Side-chain swaps in an antibody against a Bacillota carrier domain

The target is a carrier domain-containing protein from Bacillota, possibly shown here as one domain of a larger chain. The site spans a helical stretch and neighbouring loops.

Target sequence: MNNKLEGIFSGLVPPETLQQIACQYDDIADTNIKELGVDSLAIMELVLRIEESLDIIIDYETFSVEQVATPRLIMNMLASGQVS

The starting binder is an antibody Fv: VH: QVQLVQSGAEVKKPGASVKVSCKASGYSFGAAIIHWVRQAPGQGLEWMGTIFPYSGDANYAQKFQGRVSMTRDTSTSTVYMELSSLRYEDTAVYYCARDLPDEDEDGNYFALPYLHYWGQGTLVTVSS VL: QSVLTQPASVSGSPGQSITISCTGTSSDDLKRGLVSWYQQHPGKAPKLMIYEDSKRPSGVSSRFSGSKSGNTASLTISGLQAEDEADYYCFSRRTIYTKVFGGGTKLTVL

Computed backbone of the complex, before any changes:
């Protein structure tokens, strides 16, 4: 599970932040991803990586960026195999 | 104004490589995904792969795996497609194309599954 | 990999309406995806005519309309004009890395 989460964030956050996601998850699990360094340009790529990881097309008309606002929300999607 | 301007036509021999450039302007270079699509003479459109200019990550259609490389240079806002071990059937017009990002209420962008802006095309001819 | 089936050609007379179909090979290829349609005149890059199944970009004539029902998408051109003579492609994606064009339809205006 941490491997998938690392893959989602790799290249979209600073290396030290990627290390926190991998090794200090509980410290940052509820931190907004924008505060982790995922800017508005990176969010587009992050969402598409989630789509590929889940093998789905996210319904653009019902999807909200708040559904992926924290590492915990993303982890829960990856664990359930579903967009909530 | 969004523009995608490609490098000029190329003539190559079988077994050689070609590198086509696509210079983006009129938007933040990382704000969209760039796709490469080719079209052989008299044939339909064929998707080759996708590059994320923000991260530099790229993914290729299985048909081209091992022969294609997509890269970018953020300092010049340019993406590249390199196709190696060229064959006669690689003769085609090669296009770069950009999706039309959608912006939500909070100013965040989503990639959408359609290609709104196209480069002018680059003819690559593989000939002895 | 998914394949999208289009008729190889269609024809119509000026002023008529014509419809070009696009059908997925699996029963859900198009149900879950968003379909776009591209027009291509000879020697030119493709032009987006319809996106998100039925929406028109700014600058595209209202004579062009799109629809999708089940696993079939349709492009309808009303009031057919000579300049509509072109190749038309449907396009859909299942994921960011799985993108499919239809085989293309040549529209002839007689």
């Amino acid at each position: 599970m941490n491997n998938k989460l690392e893959g989602i964030f790799s290249g979209l956050v600073p290396p030290e932040t990627l290390q926190q996601i991998a090794c200090q998850y509980d410290d940052i699990a509820d931190t907004n991803i924008k505060e982790l360094g995922v800017d508005s340009l990176a969010i587009m790529e992050l969402v598409l990586r989630i789509e590929e990881s889940l093998d789905i097309i996210i319904d653009y008309e019902t999807f909200s960026v708040e559904q992926v606002a924290t590492p915990r929300l993303i982890m829960n999607m990856l664990a359930s195999g579903q967009v909530s | 104004q969004v523009q995608l301007v490609q490098s000029g036509a190329e003539v190559k021999k079988p077994g050689a490589s070609v590198k086509v450039s696509c210079k983006a302007s009129g938007y933040s270079f990382g704000a969209a995904i760039i796709h490469w699509v080719r079209q052989a003479p008299g044939q339909g459109l064929e998707w080759m792969g996708t590059i994320f200019p923000y991260s530099g990550d790229a993914n290729y259609a299985q048909k081209f795996q091992g022969r294609v490389s997509m890269t970018r240079d953020t300092s010049t806002s340019t993406v590249y497609m390199e196709l190696s071990s060229l064959r006669y059937e690689d003769t085609a017009v090669y296009y770069c194309a950009r999706d039309l990002p959608d912006e939500d209420e909070d100013g965040n962008y989503f990639a959408l599954p359609y290609l709104h802006y196209w480069g002018q095309g680059t003819l690559v001819t593989v000939s002895s | 990999q998914s394949v999208l089936t289009q008729p190889a050609s269609v024809s119509g007379s000026p002023g008529q309406s014509i419809t070009i179909s696009c059908t997925g090979t699996s029963s859900d290829d198009l149900k879950r995806g968003l379909v776009s349609w591209y027009q291509q005149h000879p020697g030119k890059a493709p032009k987006l005519m319809i996106y998100e199944d039925s929406k028109r970009p700014s600058g595209v004539s209202s004579r062009f309309s799109g629809s999708k029902s089940g696993n079939t998408a349709s492009l309808t051109i009303s009031g057919l004009q000579a300049e509509d003579e072109a190749d038309y492609y449907c396009f859909s994606r299942r994921t960011i890395y799985t993108k499919v064009f239809g085989g293309g339809t040549k529209l002839t205006v007689l």

Numbering is sequential along each chain. Binder residues are marked HC (heavy chain) or LC (light chain), and unmarked residues are the target's. Nothing here is measured; all structures and binding effects are a model's predictions. Each variant is built from, and compared with, the best design so far, called the reference.

The first swap is HC Asp102 to Tyr, in CDR-H3, where the aspartate only grazes target Tyr60. The variant is more likely to bind, by the model, and becomes the reference. The new ring rests against Tyr60 and Glu61, probably offering more surface while removing negative charge near an acidic loop.

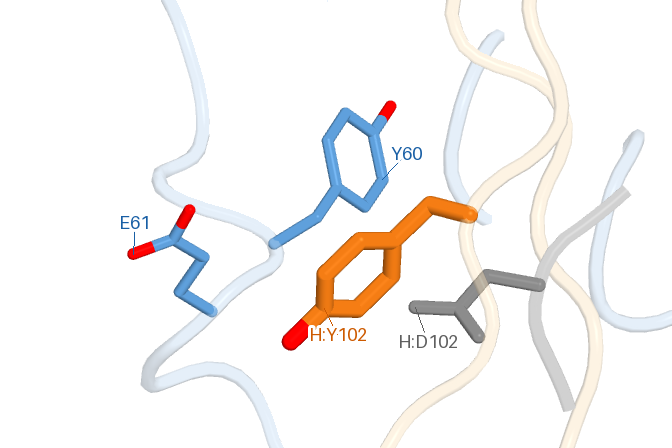
HC Asp102 to Tyr beside Tyr60 and Glu61, with the old side chain gray, the new one orange and target residues blue. Each close-up shows one of several predicted models, with close polar atoms joined by dashes; the text goes by what most predictions agree on, which may be fewer bonds.

The next variant combines HC Ser55 to Asp, HC Tyr102 to His and HC Leu112 to Pro. The serine hydrogen-bonds to Glu45, and the other two lie against Tyr60. A large predicted loss follows, and the model cannot place the binder reliably. Aspartate could repel Glu45 and proline could distort CDR-H3, but the effects cannot be separated.

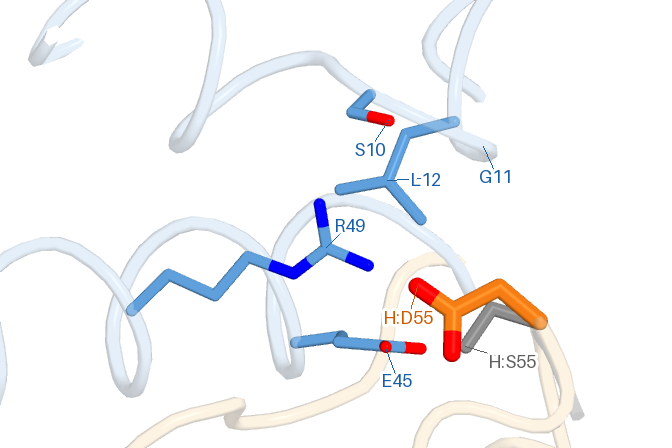
HC Ser55 to Asp, overlaid on the reference pose, near Leu12, Glu45 and Arg49.

HC Tyr54 to His comes with LC Thr98 to Lys. The tyrosine, in CDR-H2, hydrogen-bonds to Asp39 and touches Leu12, Leu41 and Ala42; the threonine, in CDR-L3, has no lasting contact. Both swaps are carried forward on a predicted gain. The histidine keeps these contacts except Leu12, and the lysine forms a salt bridge with Asp55. That charge pairing may help, though neither swap is tested alone.

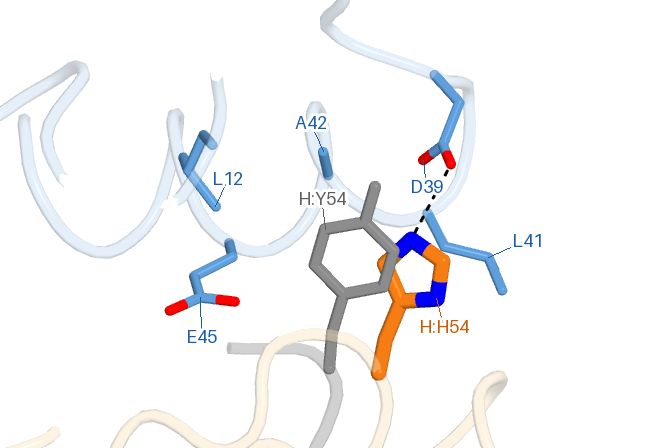
HC Tyr54 to His among Leu12, Asp39, Leu41 and Ala42.

HC Phe52 to Arg replaces a CDR-H2 ring lying against Glu45 and Leu48. By the model, binding becomes far less likely, and no dependable pose emerges. Despite the nearby acids, this spot seems to need a nonpolar face over Leu48.

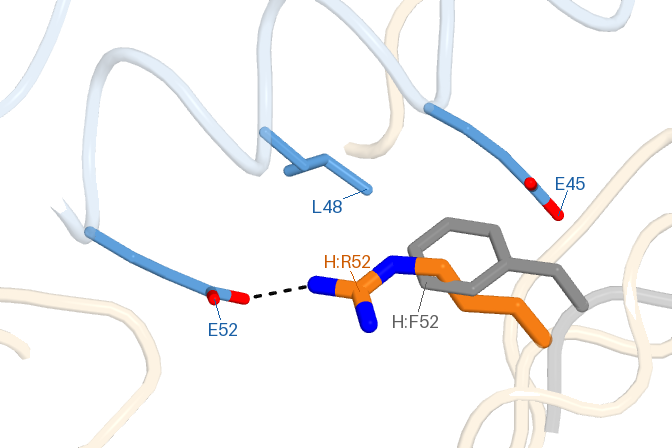
HC Phe52 to Arg near Glu45, Leu48 and Glu52.

Another variant joins HC Gly30 to Phe, HC Tyr102 to Val and LC Thr95 to His. The glycine skims Leu41 and Met44, the tyrosine meets Tyr60, and the threonine touches Asp55 and hydrogen-bonds to Glu52. The result is a predicted loss. The phenylalanine finds little to touch, the valine still meets Tyr60, and the histidine reaches Glu51 but drops the hydrogen bond. The LC Lys98 bridge to Asp55 also disappears, which may contribute.

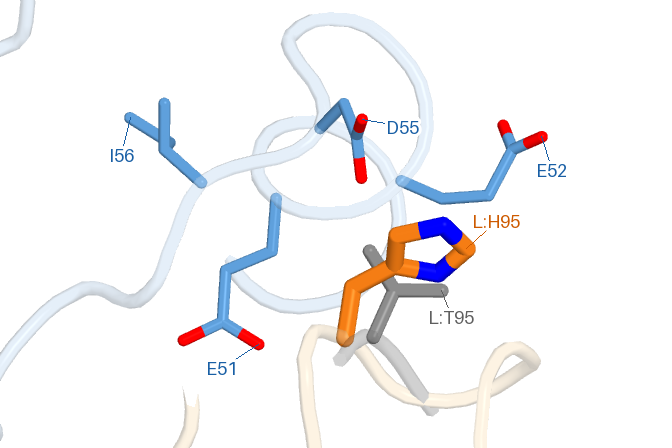
LC Thr95 to His beside Glu51, Glu52 and Asp55.

HC Phe52 to His, LC Arg93 to Tyr and LC Lys98 to His alter the ring on Leu48 and the side chains bridging to Glu51 and Asp55. This variant is far less likely to bind, by the model, and its placement is uncertain. A more polar ring and the removal of positive charges are both plausible causes.

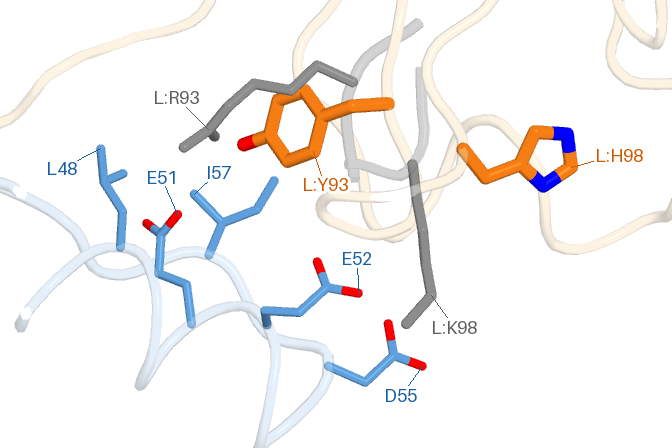
LC Arg93 to Tyr and LC Lys98 to His, overlaid on the reference pose, near Glu51 and Asp55.

HC His54 to Asp is paired with HC Leu112 to Phe. The histidine hydrogen-bonds to Asp39, and the leucine touches Tyr60. The predicted loss is large, with no trustworthy pose to inspect. Aspartate may repel Asp39, or phenylalanine may crowd its neighbours.

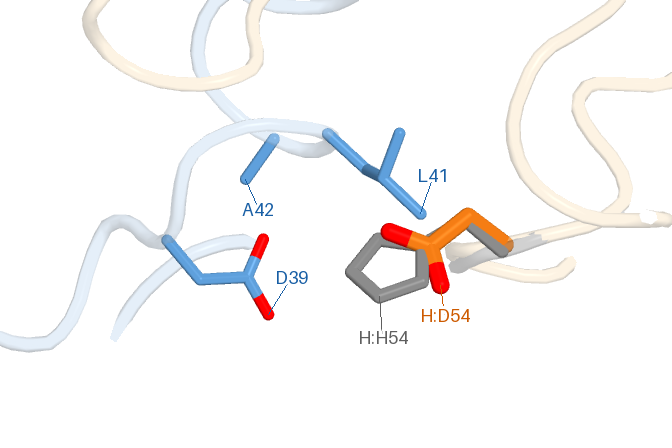
HC His54 to Asp, overlaid on the reference pose, near Asp39, Leu41 and Ala42.

HC Ala32 to Ser, HC Asp57 to Ser and HC Asn108 to Tyr come together. The alanine has no stable contact, the aspartate bridges to Arg49 but sits near Glu45, and the asparagine touches Val65. A predicted gain makes this the reference. HC Ser32 brushes Met44, HC Ser57 hydrogen-bonds to Glu45, and HC Tyr108 covers Val65 and hydrogen-bonds to Lys34. Relieved repulsion and added surface may together outweigh the lost salt bridge.

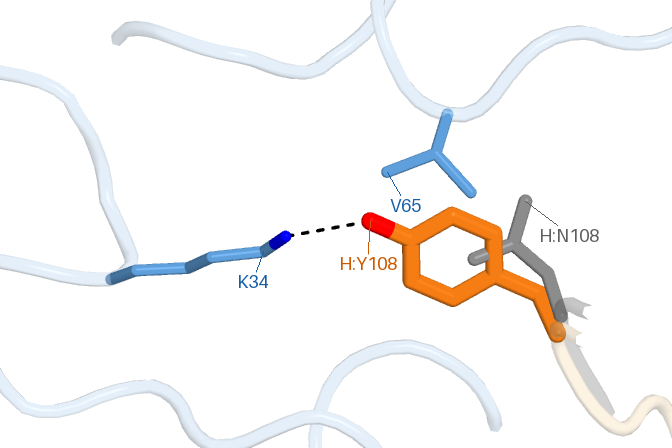
HC Asn108 to Tyr beside Lys34 and Val65.

LC Ile96 to Arg changes a CDR-L3 residue in faint contact with Leu48 and Glu52. Binding is less likely, by the model. The arginine only grazes Glu52 and forms no salt bridge, so its charge may go unrewarded. LC Glu52 also leaves Tyr60, and LC Thr95 loses its hydrogen bond.

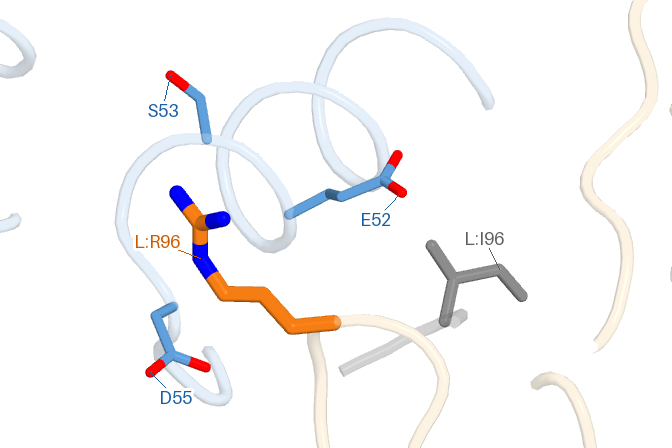
LC Ile96 to Arg near target Glu52 and Asp55, with the reference overlaid on the new pose.

In CDR-L1, LC Gly33 to Arg lengthens a residue that just reaches Ile57. The prediction is essentially unchanged, and the reference stays. The arginine likewise only brushes Ile57, apparently finding no acidic partner. LC Glu52 again leaves Tyr60, suggesting that this contact is dispensable.

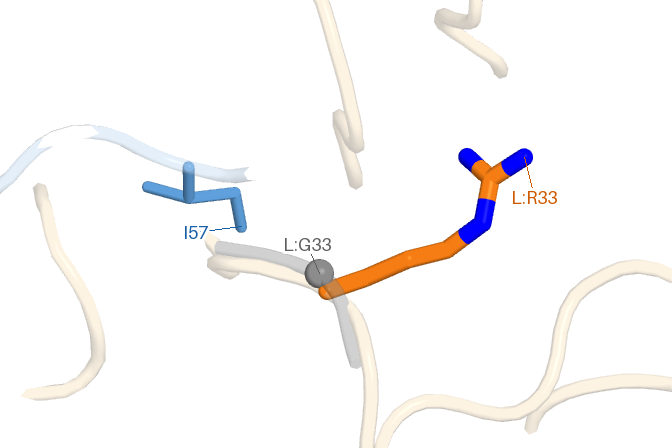
LC Gly33 to Arg beside Ile57.

HC Tyr102 to Phe and HC Leu112 to Met, both at residues touching Tyr60, accompany LC Leu34 to Ile, which faces Ile57. Together they bring a predicted loss. The methionine and isoleucine keep their partners, but the phenylalanine loses hold of Tyr60. The missing hydroxyl may matter, though this combination cannot establish that.

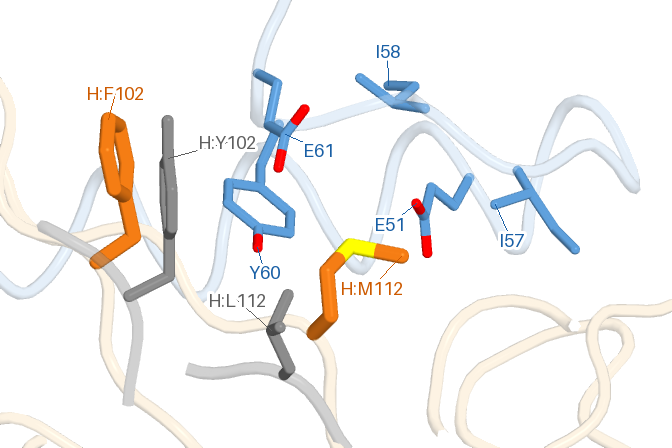
HC Leu112 to Met and HC Tyr102 to Phe near Ile57, Tyr60 and Glu61.

LC Thr95 to Ile replaces the side chain that touches Asp55 and hydrogen-bonds to Glu52. The variant is about as likely to bind, by the model, and is not kept. Isoleucine contacts both residues without the hydrogen bond, which therefore seems optional, although shifts elsewhere may compensate.

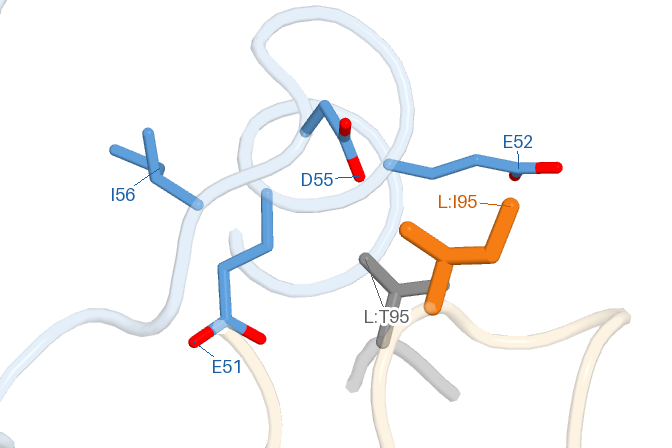
LC Thr95 to Ile beside Glu51, Glu52 and Asp55.

HC Tyr102 to Trp, HC Phe110 to Leu and LC Arg93 to Lys change residues meeting Tyr60, Phe63 and Glu51, respectively. The model predicts a loss. The lysine preserves the salt bridge and the leucine touches Phe63 and Tyr60, but the tryptophan scarcely reaches Tyr60. Poorer ring fit is one possible explanation.

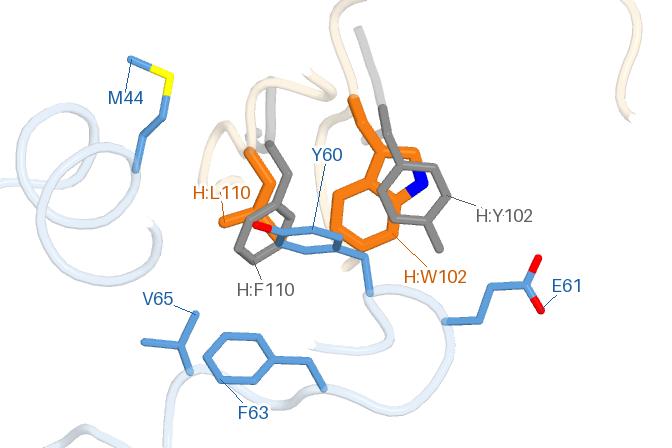
HC Phe110 to Leu and HC Tyr102 to Trp near Tyr60, Phe63 and Val65.

HC Pro101 to Ile, HC Leu112 to Val and LC Tyr97 to Ser form the next variant. The proline has no persistent contact, the leucine touches Tyr60, and the tyrosine leans on Glu52. It is more likely to bind, by the model, and becomes the reference. The isoleucine reaches Met44, the valine retains Tyr60, and the serine hydrogen-bonds to Glu52, with a backbone bond as well. HC Ile33 also gains Met44 and HC Tyr109 gains Ser40, suggesting a closer overall fit.

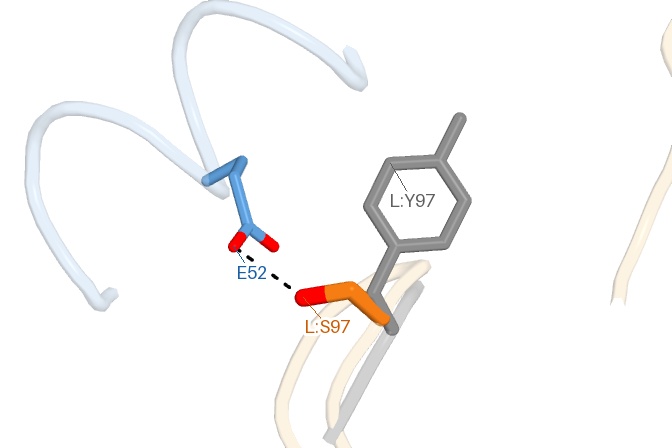
LC Tyr97 to Ser beside target Glu52.

HC Gly107 to Ala adds a methyl group in CDR-H3, where the glycine grazes Ser40. This yields a predicted loss. The alanine makes no lasting contact, HC Tyr108 loses its bond to Lys34, HC Tyr109 leaves Ser40 and HC Ile33 leaves Met44. The loop probably needs glycine's backbone freedom to seat its rings.

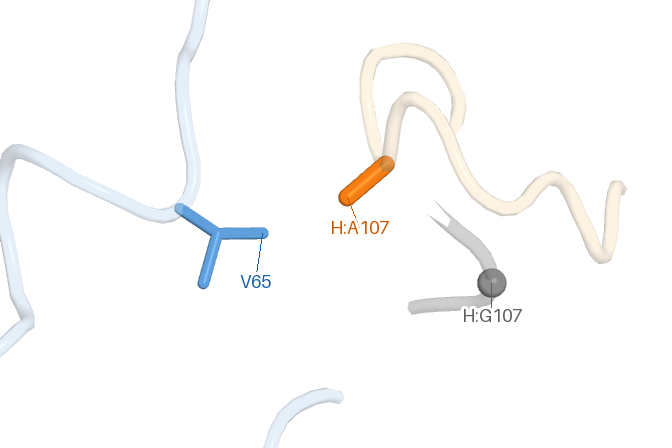
HC Gly107 to Ala near Val65, with the reference overlaid on the new pose.

The best design is the variant that introduced HC Ile101. It carries HC Ser32, His54, Ser57, Ile101, Tyr102, Tyr108 and Val112, with LC Ser97 and Lys98. By the model, it is far more likely to bind than the starting antibody, and its interface is confidently placed.

Final sequence: VH: QVQLVQSGAEVKKPGASVKVSCKASGYSFGASIIHWVRQAPGQGLEWMGTIFPHSGSANYAQKFQGRVSMTRDTSTSTVYMELSSLRYEDTAVYYCARDLIYEDEDGYYFAVPYLHYWGQGTLVTVSS VL: QSVLTQPASVSGSPGQSITISCTGTSSDDLKRGLVSWYQQHPGKAPKLMIYEDSKRPSGVSSRFSGSKSGNTASLTISGLQAEDEADYYCFSRRTISKKVFGGGTKLTVL

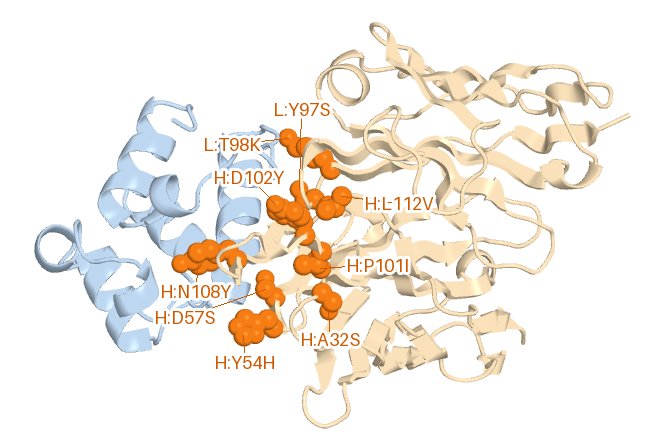
The final complex, with the target pale blue, the binder pale orange and side chains that differ from the start as orange spheres.

For this target, the predictions favor nonpolar cover in the middle of the site and well-placed polar partners around it. HC Phe52 covers Leu48, HC Ile33, Ile101 and Tyr109 gather on Met44, and HC Tyr102, Phe110 and Val112 meet Tyr60. HC Tyr108 reaches Val65 and Lys34, apparently helped by glycine just before it. The target's acids suit hydrogen-bond donors: HC His54 at Asp39, HC Ser55 and Ser57 at Glu45, and LC Ser97 at Glu52. Positive side chains suit places where they reach a partner, as LC Arg93 does with Glu51 and LC Arg32, Arg94 and Lys98 do with Asp55.

The single swaps argue against arginine at HC 52 or LC 96, and against enlarging HC Gly107. With less certainty, the combined swaps argue against placing aspartate beside Asp39 or Glu45, removing the light chain's salt bridges, or replacing HC Tyr102.